The target was a bacterial methyltransferase.

Target sequence: MSAYQPVLDPACGGRMFWFDKSDDRVLFGDVRDESWELCDGRRFDVKPDMLMDYRDLPFPDGTFRMVVLDPPHLRNAGETSYMAQKYGCLDQETWKADLKTMFSECFRVLKEHGVLIFKWNETQIPVSQILKLTAHKPLFGNKQPNRTGTHWIVFMKEDAK

Starting minibinder sequence: MDDDDDDEDEIREFIVEMAVELMARSLGADPAEVRARLQEIRREARDTDELMRGIIQLYIDTA

Predicted complex (target, then binder):
Amino acid sequence: MSAYQPVLDPACGGRMFWFDKSDDRVLFGDVRDESWELCDGRRFDVKPDMLMDYRDLPFPDGTFRMVVLDPPHLRNAGETSYMAQKYGCLDQETWKADLKTMFSECFRVLKEHGVLIFKWNETQIPVSQILKLTAHKPLFGNKQPNRTGTHWIVFMKEDAK
Amino acid sequence: MDDDDDDEDEIREFIVEMAVELMARSLGADPAEVRARLQEIRREARDTDELMRGIIQLYIDTA
Repeated sequence: MSAYQPVLDPACGGRMFWFDKSDDRVLFGDVRDESWELCDGRRFDVKPDMLMDYRDLPFPDGTFRMVVLDPPHLRNAGETSYMAQKYGCLDQETWKADLKTMFSECFRVLKEHGVLIFKWNETQIPVSQILKLTAHKPLFGNKQPNRTGTHWIVFMKEDAK
Repeated sequence: MDDDDDDEDEIREFIVEMAVELMARSLGADPAEVRARLQEIRREARDTDELMRGIIQLYIDTA
């Protein structure tokens, strides 16, 4: 049995993905641990259970049954916006290599027949370019023309062949 | 609740059937039992985001 929770969220941010932001079956990770007050008085917290970089996950192969991955979507062409710095953003020069490594690490830590839930908003980078960064094929998702700009793409890790 | 969601209903029904396949293949779950649970989730979900989050929750509960 794994020594970790069955589900990994390695870029959890403010945990906006989750109905239950304190579900103890989820290991919430992020490269950042920070808090600040937004200009309207609201707090914004990135408070992971464990600091991690999804390009080099500190877990053995086949650790998790599910990985939920909602990485930074923003690539700011001229400058990193204030919100992009607070939520993280893709590097303009290395994002392809970074995301390719991200996919490789997420699939590495998944158990056989484990599930990757990948959320991507294609406003800045088309989802078709993102899907080229992995040899794994989606099982399903809403990869058709964008109704909201956001795609949910589901992969199941096939047996190592 | 507005029931004018015909195109969305087709997409969500497809998602339910694919989620049944996912749970059968990934978890060894009984397809008929899982489908019944997923149809309940589909009926309660207001949009695709809520459906996907519900599918994830059911996966975790079943695993």

All structures and binding changes described here were computed, and none was measured.

The first design changed the starting binder's R to K at position 25, S to D at position 26 and L to M at position 27. It was predicted to bind far worse. In helix 1, binder R25 had packed on target M156 and formed a salt bridge with target E158, while S26 hydrogen-bonded to the backbone of target H113 and L27 lay against target R65. The mutant could not be placed reliably, so its contacts were unknown.

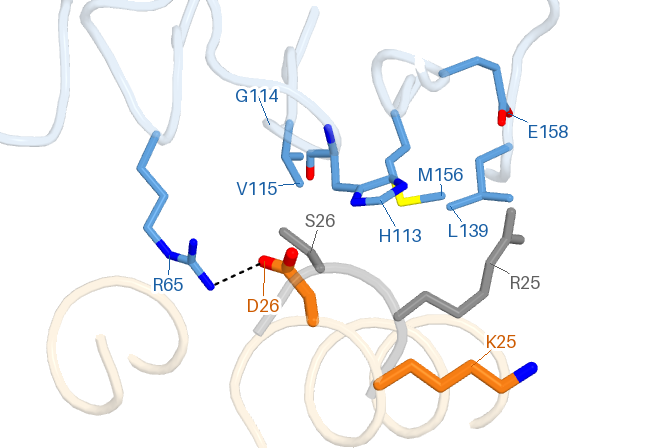
S26D and R25K near target H113, M156 and E158, with old side chains gray, new ones orange and target residues blue. In every panel, a dashed line is a polar contact in that particular model; the description keeps to bonds found in a majority of the models.

Mutating D to V at position 7, L to F at position 27 and A to L at position 63 was predicted to be strongly deleterious. Binder V7 stayed off the target, F27 kept the contact with target R65, and L63 reached target P6 and R65. Elsewhere, binder L22 lost target V154 and Y59 lost target R65, suggesting that the larger side chains disturbed the existing fit.

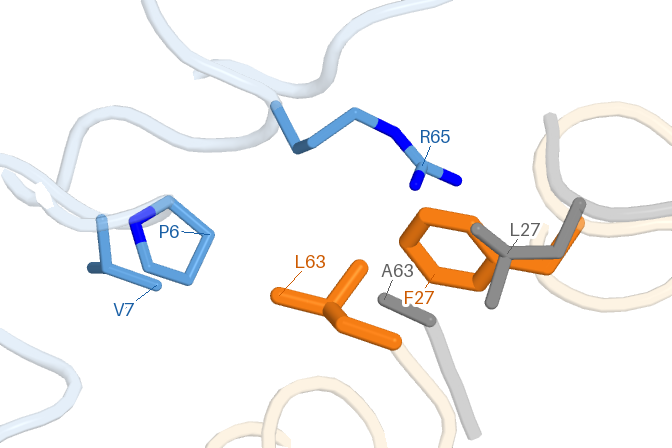
A63L and L27F beside target P6, V7 and R65.

The next design combined R to K at position 25, S to H at position 26 and D to W at position 49. It came out far behind in the prediction and had no dependable binding mode. Binder D49, in helix 3, had hydrogen-bonded to target W152 and packed against it. Tryptophan is much bulkier and lacks the acceptor oxygens of aspartate, which may have contributed.

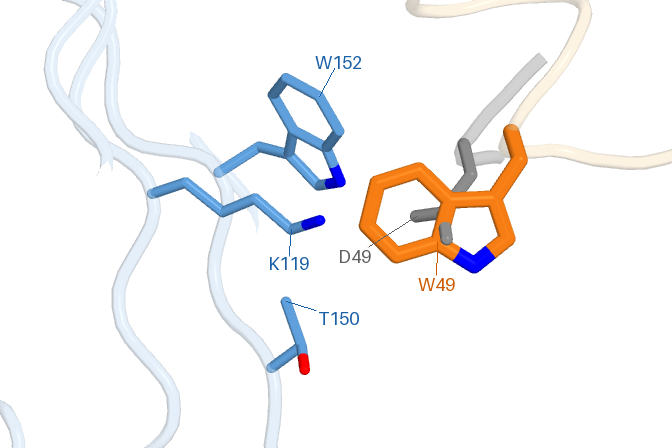
D49W overlaid on the earlier pose, near target K119, T150 and W152.

With A to W at position 19, L to Q at position 27 and I to R at position 56, predicted binding was far worse, and the binder's placement was uncertain. Binder A19 had only grazed target F140, but I56 had rested on target F17, M66 and I117. A charged arginine would probably be costly to bury on that nonpolar patch.

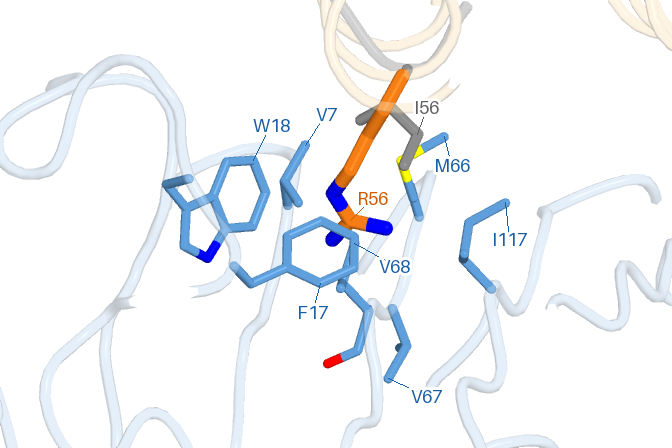
I56R overlaid on the earlier pose, among target F17, M66 and I117.

F to V at position 14, M to D at position 52 and D to W at position 61 were together predicted to be highly deleterious. No reliable complex emerged. The mutations shrank the binder side chain on target F140, put a charge where methionine had covered target W152, and removed the acid paired with target R25. Any of these could have mattered.

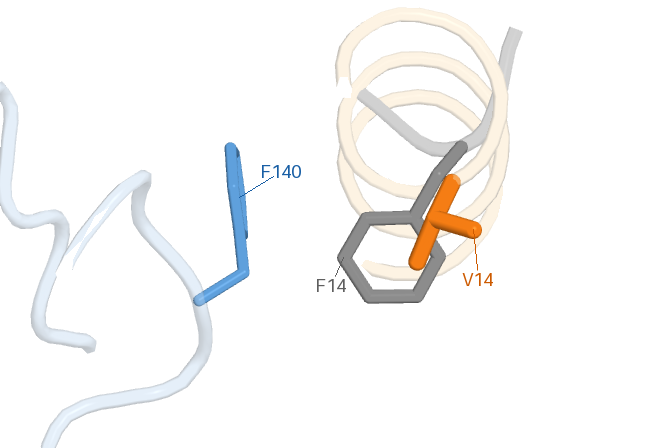
F14V overlaid on the earlier pose, beside target F140.

Another design carried L to E at position 27, I to Q at position 56 and D to N at position 61. It was predicted to bind much worse, with no settled position on the target. Glutamine, like arginine, was probably too polar for the patch under binder position 56, and neutral asparagine could not retain the salt bridge to target R25.

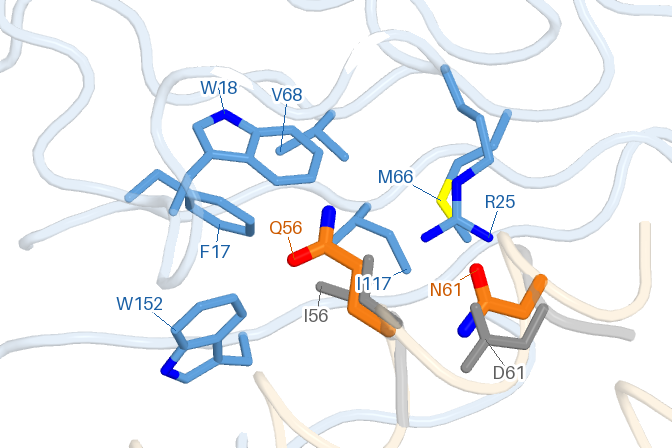
I56Q and D61N overlaid on the earlier pose, near target F17, R25, M66 and I117.

Changing I to V at position 15, L to F at position 22 and Q to R at position 57 left the design behind in the prediction. Binder L22 had contacted target V115, L139, F140, V154 and M156, whereas F22 kept only V154, and binder M18 also lost target L139. New contacts of binder V15 with target F140 and N142, and of R57 with target F19, apparently did not compensate. The rigid ring seemed to fit this strand surface less well than leucine.

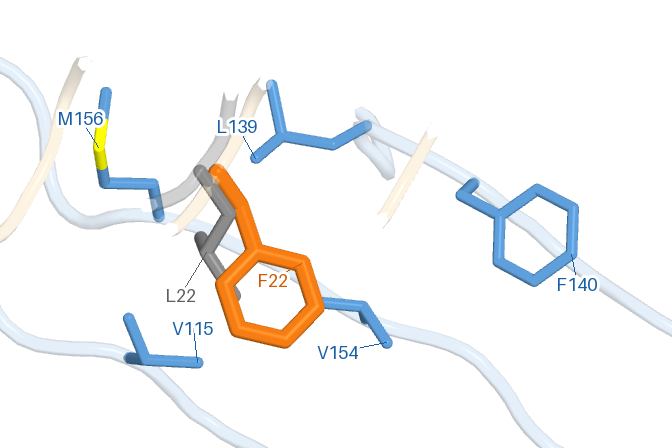
L22F among target V115, L139, F140, V154 and M156.

R to M at position 25, L to Q at position 27 and D to W at position 49 gave far worse predicted binding. The arrangement of the complex was unreliable. Methionine could not form binder R25's salt bridge with target E158, and the acid that bonded to target W152 was again gone, although neither loss was tested alone.

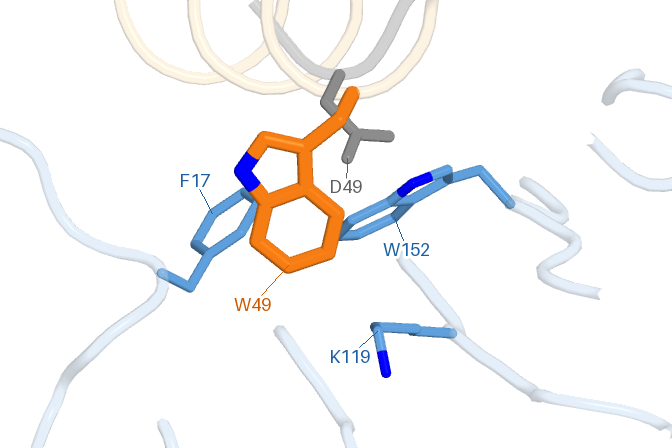
D49W near target F17, K119 and W152.

A design with A to Y at position 19, L to I at position 27 and I to L at position 60 fell far behind in the prediction and could not be positioned with confidence. Binder I60 had packed on target V7, W18 and R25. The leucine and isoleucine swaps changed only shape, while tyrosine added bulk near target F140, but the cause remained unresolved.

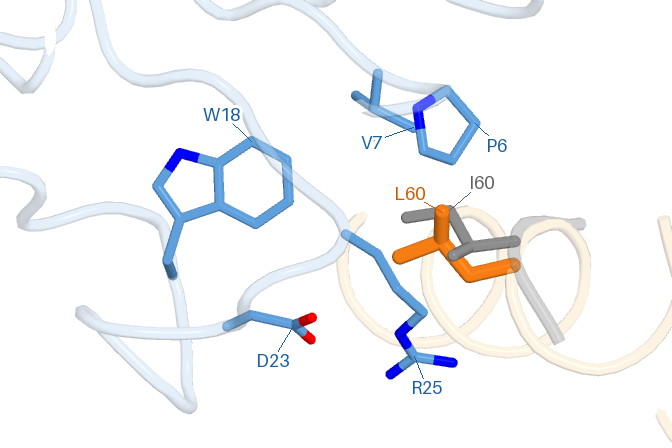
I60L beside target V7, W18 and R25.

Replacing M with A at position 52, I with R at position 56 and Q with S at position 57 was predicted to be strongly deleterious. No trustworthy placement was found. Binder Q57 had had little contact with the target, so the likelier causes were the shortened side chain over target W152 and the charge facing target F17, M66 and I117.

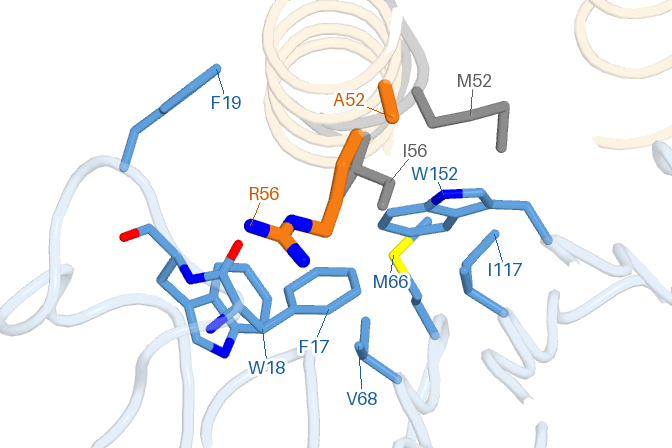
I56R and M52A overlaid on the earlier pose, near target F17, I117 and W152.

The combination of F to Q at position 14, E to P at position 50 and Y to H at position 59 was predicted to bind far worse. Its contacts could not be established. Binder F14 had covered target F140, and Y59 had covered target R65, M66 and V115, so both sites received smaller, more polar side chains. Proline may also have distorted helix 3.

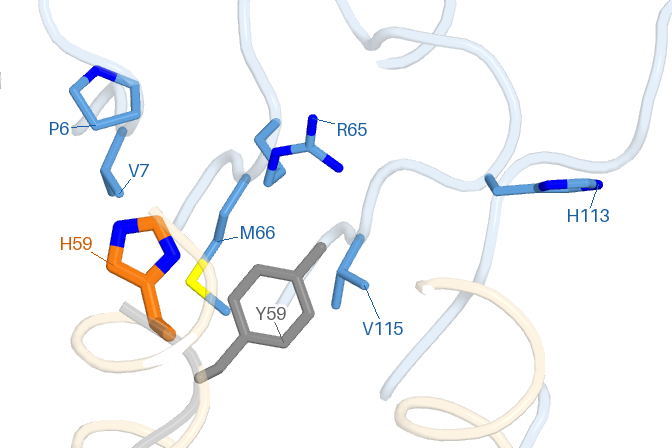
Y59H overlaid on the earlier pose, near target R65, M66 and V115.

E to R at position 8, F to E at position 14 and S to E at position 26 were predicted to be deleterious. Binder position 8 lost its salt bridge with target R147, and position 14 left target F140. Binder E26 hydrogen-bonded to target H113 and packed on H113 and M156. However, binder M18, L22 and R25 lost target L139, V154 and M156, respectively, suggesting a looser helix 1.

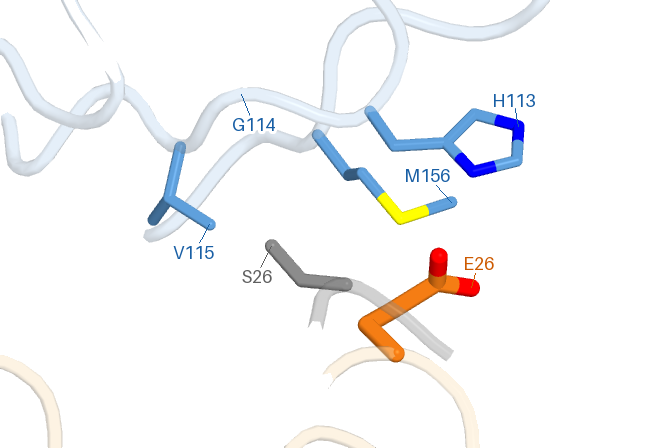
S26E near target H113, V115 and M156.

The next design introduced I to L at position 11, M to E at position 18 and T to L at position 48. It was predicted to bind better and replaced the starting binder as the best design so far. Binder positions 11 and 48 had made no lasting contacts, but now both leucines packed on target N142, and L48 also on target W152. Binder D49 gained a hydrogen bond to target N146. This added coverage probably outweighed the losses, as binder E18 kept target F140 but not L139, and I56 left target M66.

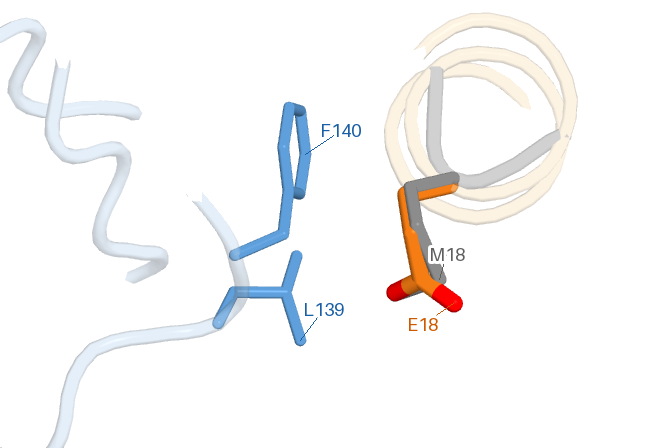
M18E beside target L139 and F140.

On that background, F to Y at position 14, I to F at position 15 and A to L at position 63 were predicted to be beneficial, and were carried forward in a new best design so far. Binder Y14 packed on target F140, which F14 had by then only brushed. F15 extended its position's reach from target F140 to G141, N142 and W152, plausibly because a broad ring can lie over glycine and between aromatic neighbours. L63 met target P6 and R65, as it had in the second design, which fared poorly. Binder S26 also gained a backbone hydrogen bond to target R65, and M52 reached target I117. No single mutation could be credited.

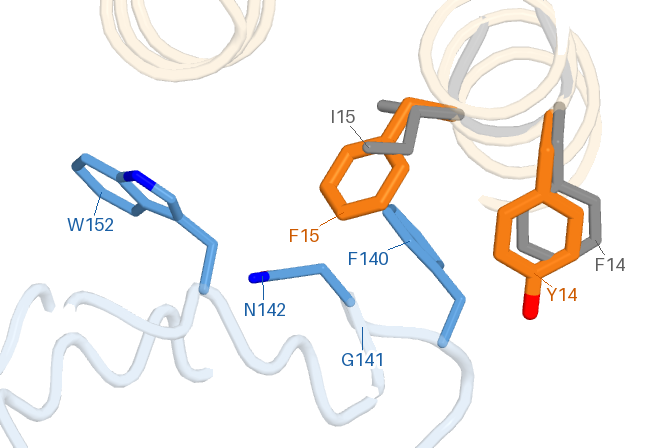
I15F and F14Y against target F140, G141, N142 and W152.

D to A at position 6, D to R at position 9 and I to V at position 60 were predicted to be neutral and were not kept. Binder positions 6 and 9 made no stable target contacts. The shorter V60 lost target W18 but still packed on target V7 and R25, adding a backbone hydrogen bond to the latter.

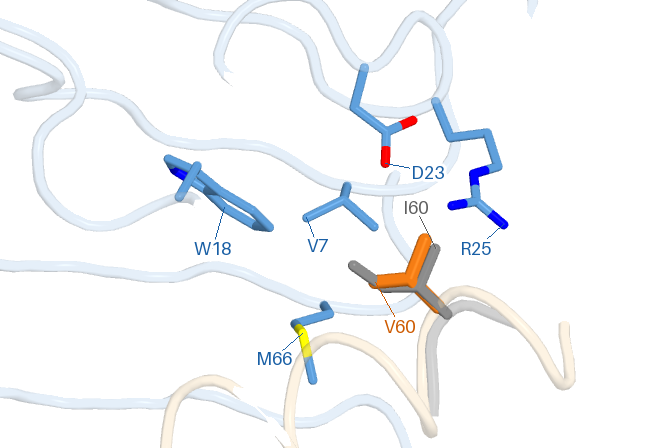
I60V near target V7, W18 and R25.

With D to E at position 5, D to A at position 6 and I to V at position 60, the prediction was about level with the best design so far, which was retained. Binder E5 and A6 stayed off the target. V60 again held target V7 and R25 without W18, this time without the hydrogen bond, so the smaller side chain appeared to be tolerated.

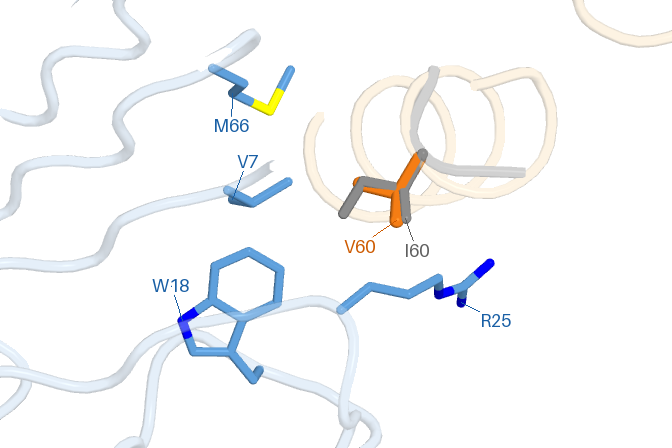
I60V with target V7, W18, R25 and M66.

Mutating Y to K at position 14, F to N at position 15 and L to M at position 48 put the design behind in the prediction. Binder K14 and M48 had no persistent contacts, and N15 retained only target F140. Helix 3 contacts also shifted, with binder I56 gaining target M66 and W152 but losing W18, and M52 losing target I117. Uncovering the surface from target G141 to N142 and W152 was a likely cause.

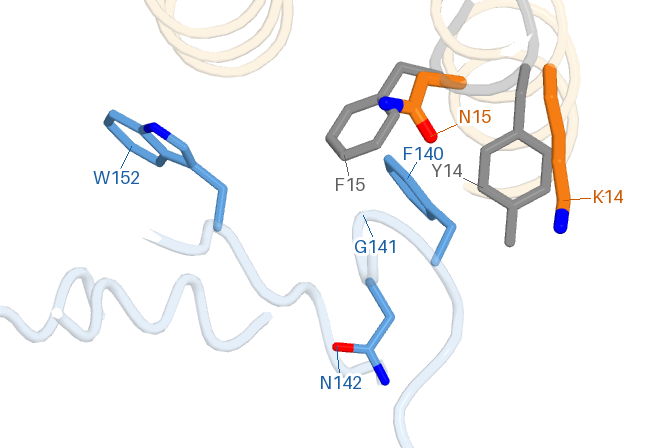
F15N and Y14K near target F140, G141, N142 and W152.

D to G at position 2, D to A at position 6 and D to R at position 9 left predicted binding essentially unchanged and were not adopted. None of these binder positions engaged the target before or after, which probably explained why removing their negative charges mattered little.

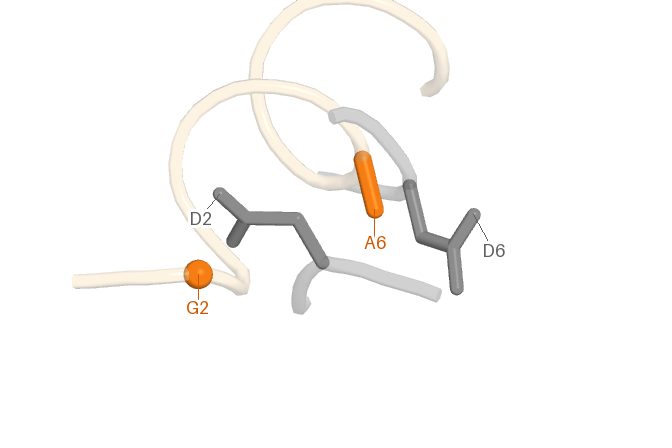
D6A and D2G, with no target residue close enough to be drawn.

A further design had R to A at position 25, L to Y at position 27 and Y to I at position 59. It was predicted to bind far worse. Binder A25 no longer reached target M156. I59 kept target M66 but lost V115 and the hydrogen bond to the backbone of target R65. Binder Y27 now bonded to that backbone and packed on R65, apparently without making up the loss. Binder L22 also lost target L139, and I60 exchanged target V7 for M66.

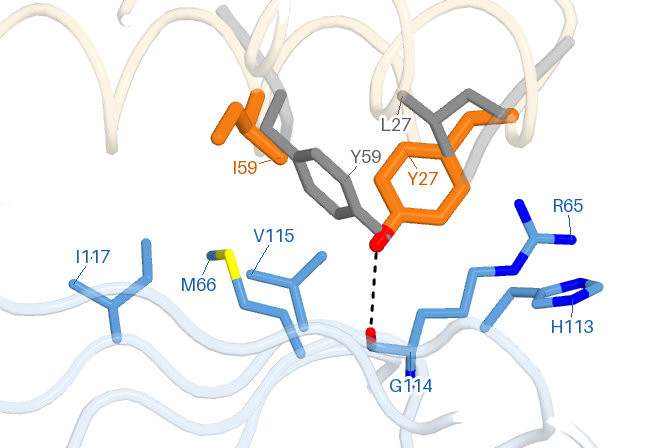
Y59I and L27Y near target R65, M66 and V115.

The best design overall was the fourteenth, with L11, Y14, F15, E18, L48 and L63 as its new residues. It came out far ahead of the starting binder in the prediction, with a confidently modelled interface.

Its sequence was: MDDDDDDEDELREYFVEEAVELMARSLGADPAEVRARLQEIRREARDLDELMRGIIQLYIDTL

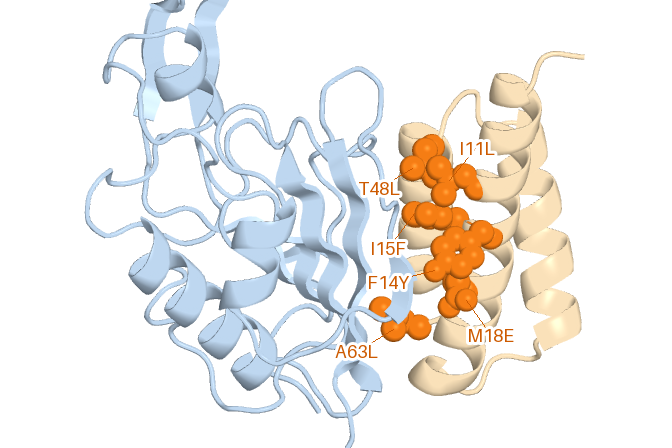
The whole final complex, with the target pale blue, the binder pale orange and side chains that differ from the start as orange spheres.

The predictions favored broad, largely nonpolar coverage by binder helices 1 and 3. Aromatic residues at binder positions 14 and 15 and leucines at 11 and 48 suited the surface formed by target F140, G141, N142 and W152. Binder L22 fitted target V115, L139 and M156, while M52 and I56 covered target F17, W18, I117 and W152. Binder Y59 supplied a ring for target M66 and V115 and a hydrogen bond to the R65 backbone. Position 60 accepted isoleucine or valine against target V7 and R25, and L63 lay on target P6 and R65.

The favored polar residues were binder S26 for target H113 and R65, D49 for target N146 and W152, R53 for the backbone of target F17, and D61 for target R25, with the binder's own R25 resting on target M156. Binder positions 2, 5, 6 and 9 tolerated change. The predictions disfavored designs with polar or charged replacements at positions 14, 15, 52 or 56, large rings at 19, 22 or 49, or any tested replacement at 25, 26, 27, 59 or 61. Because mutations always came in groups, these preferences for individual positions remained inferences.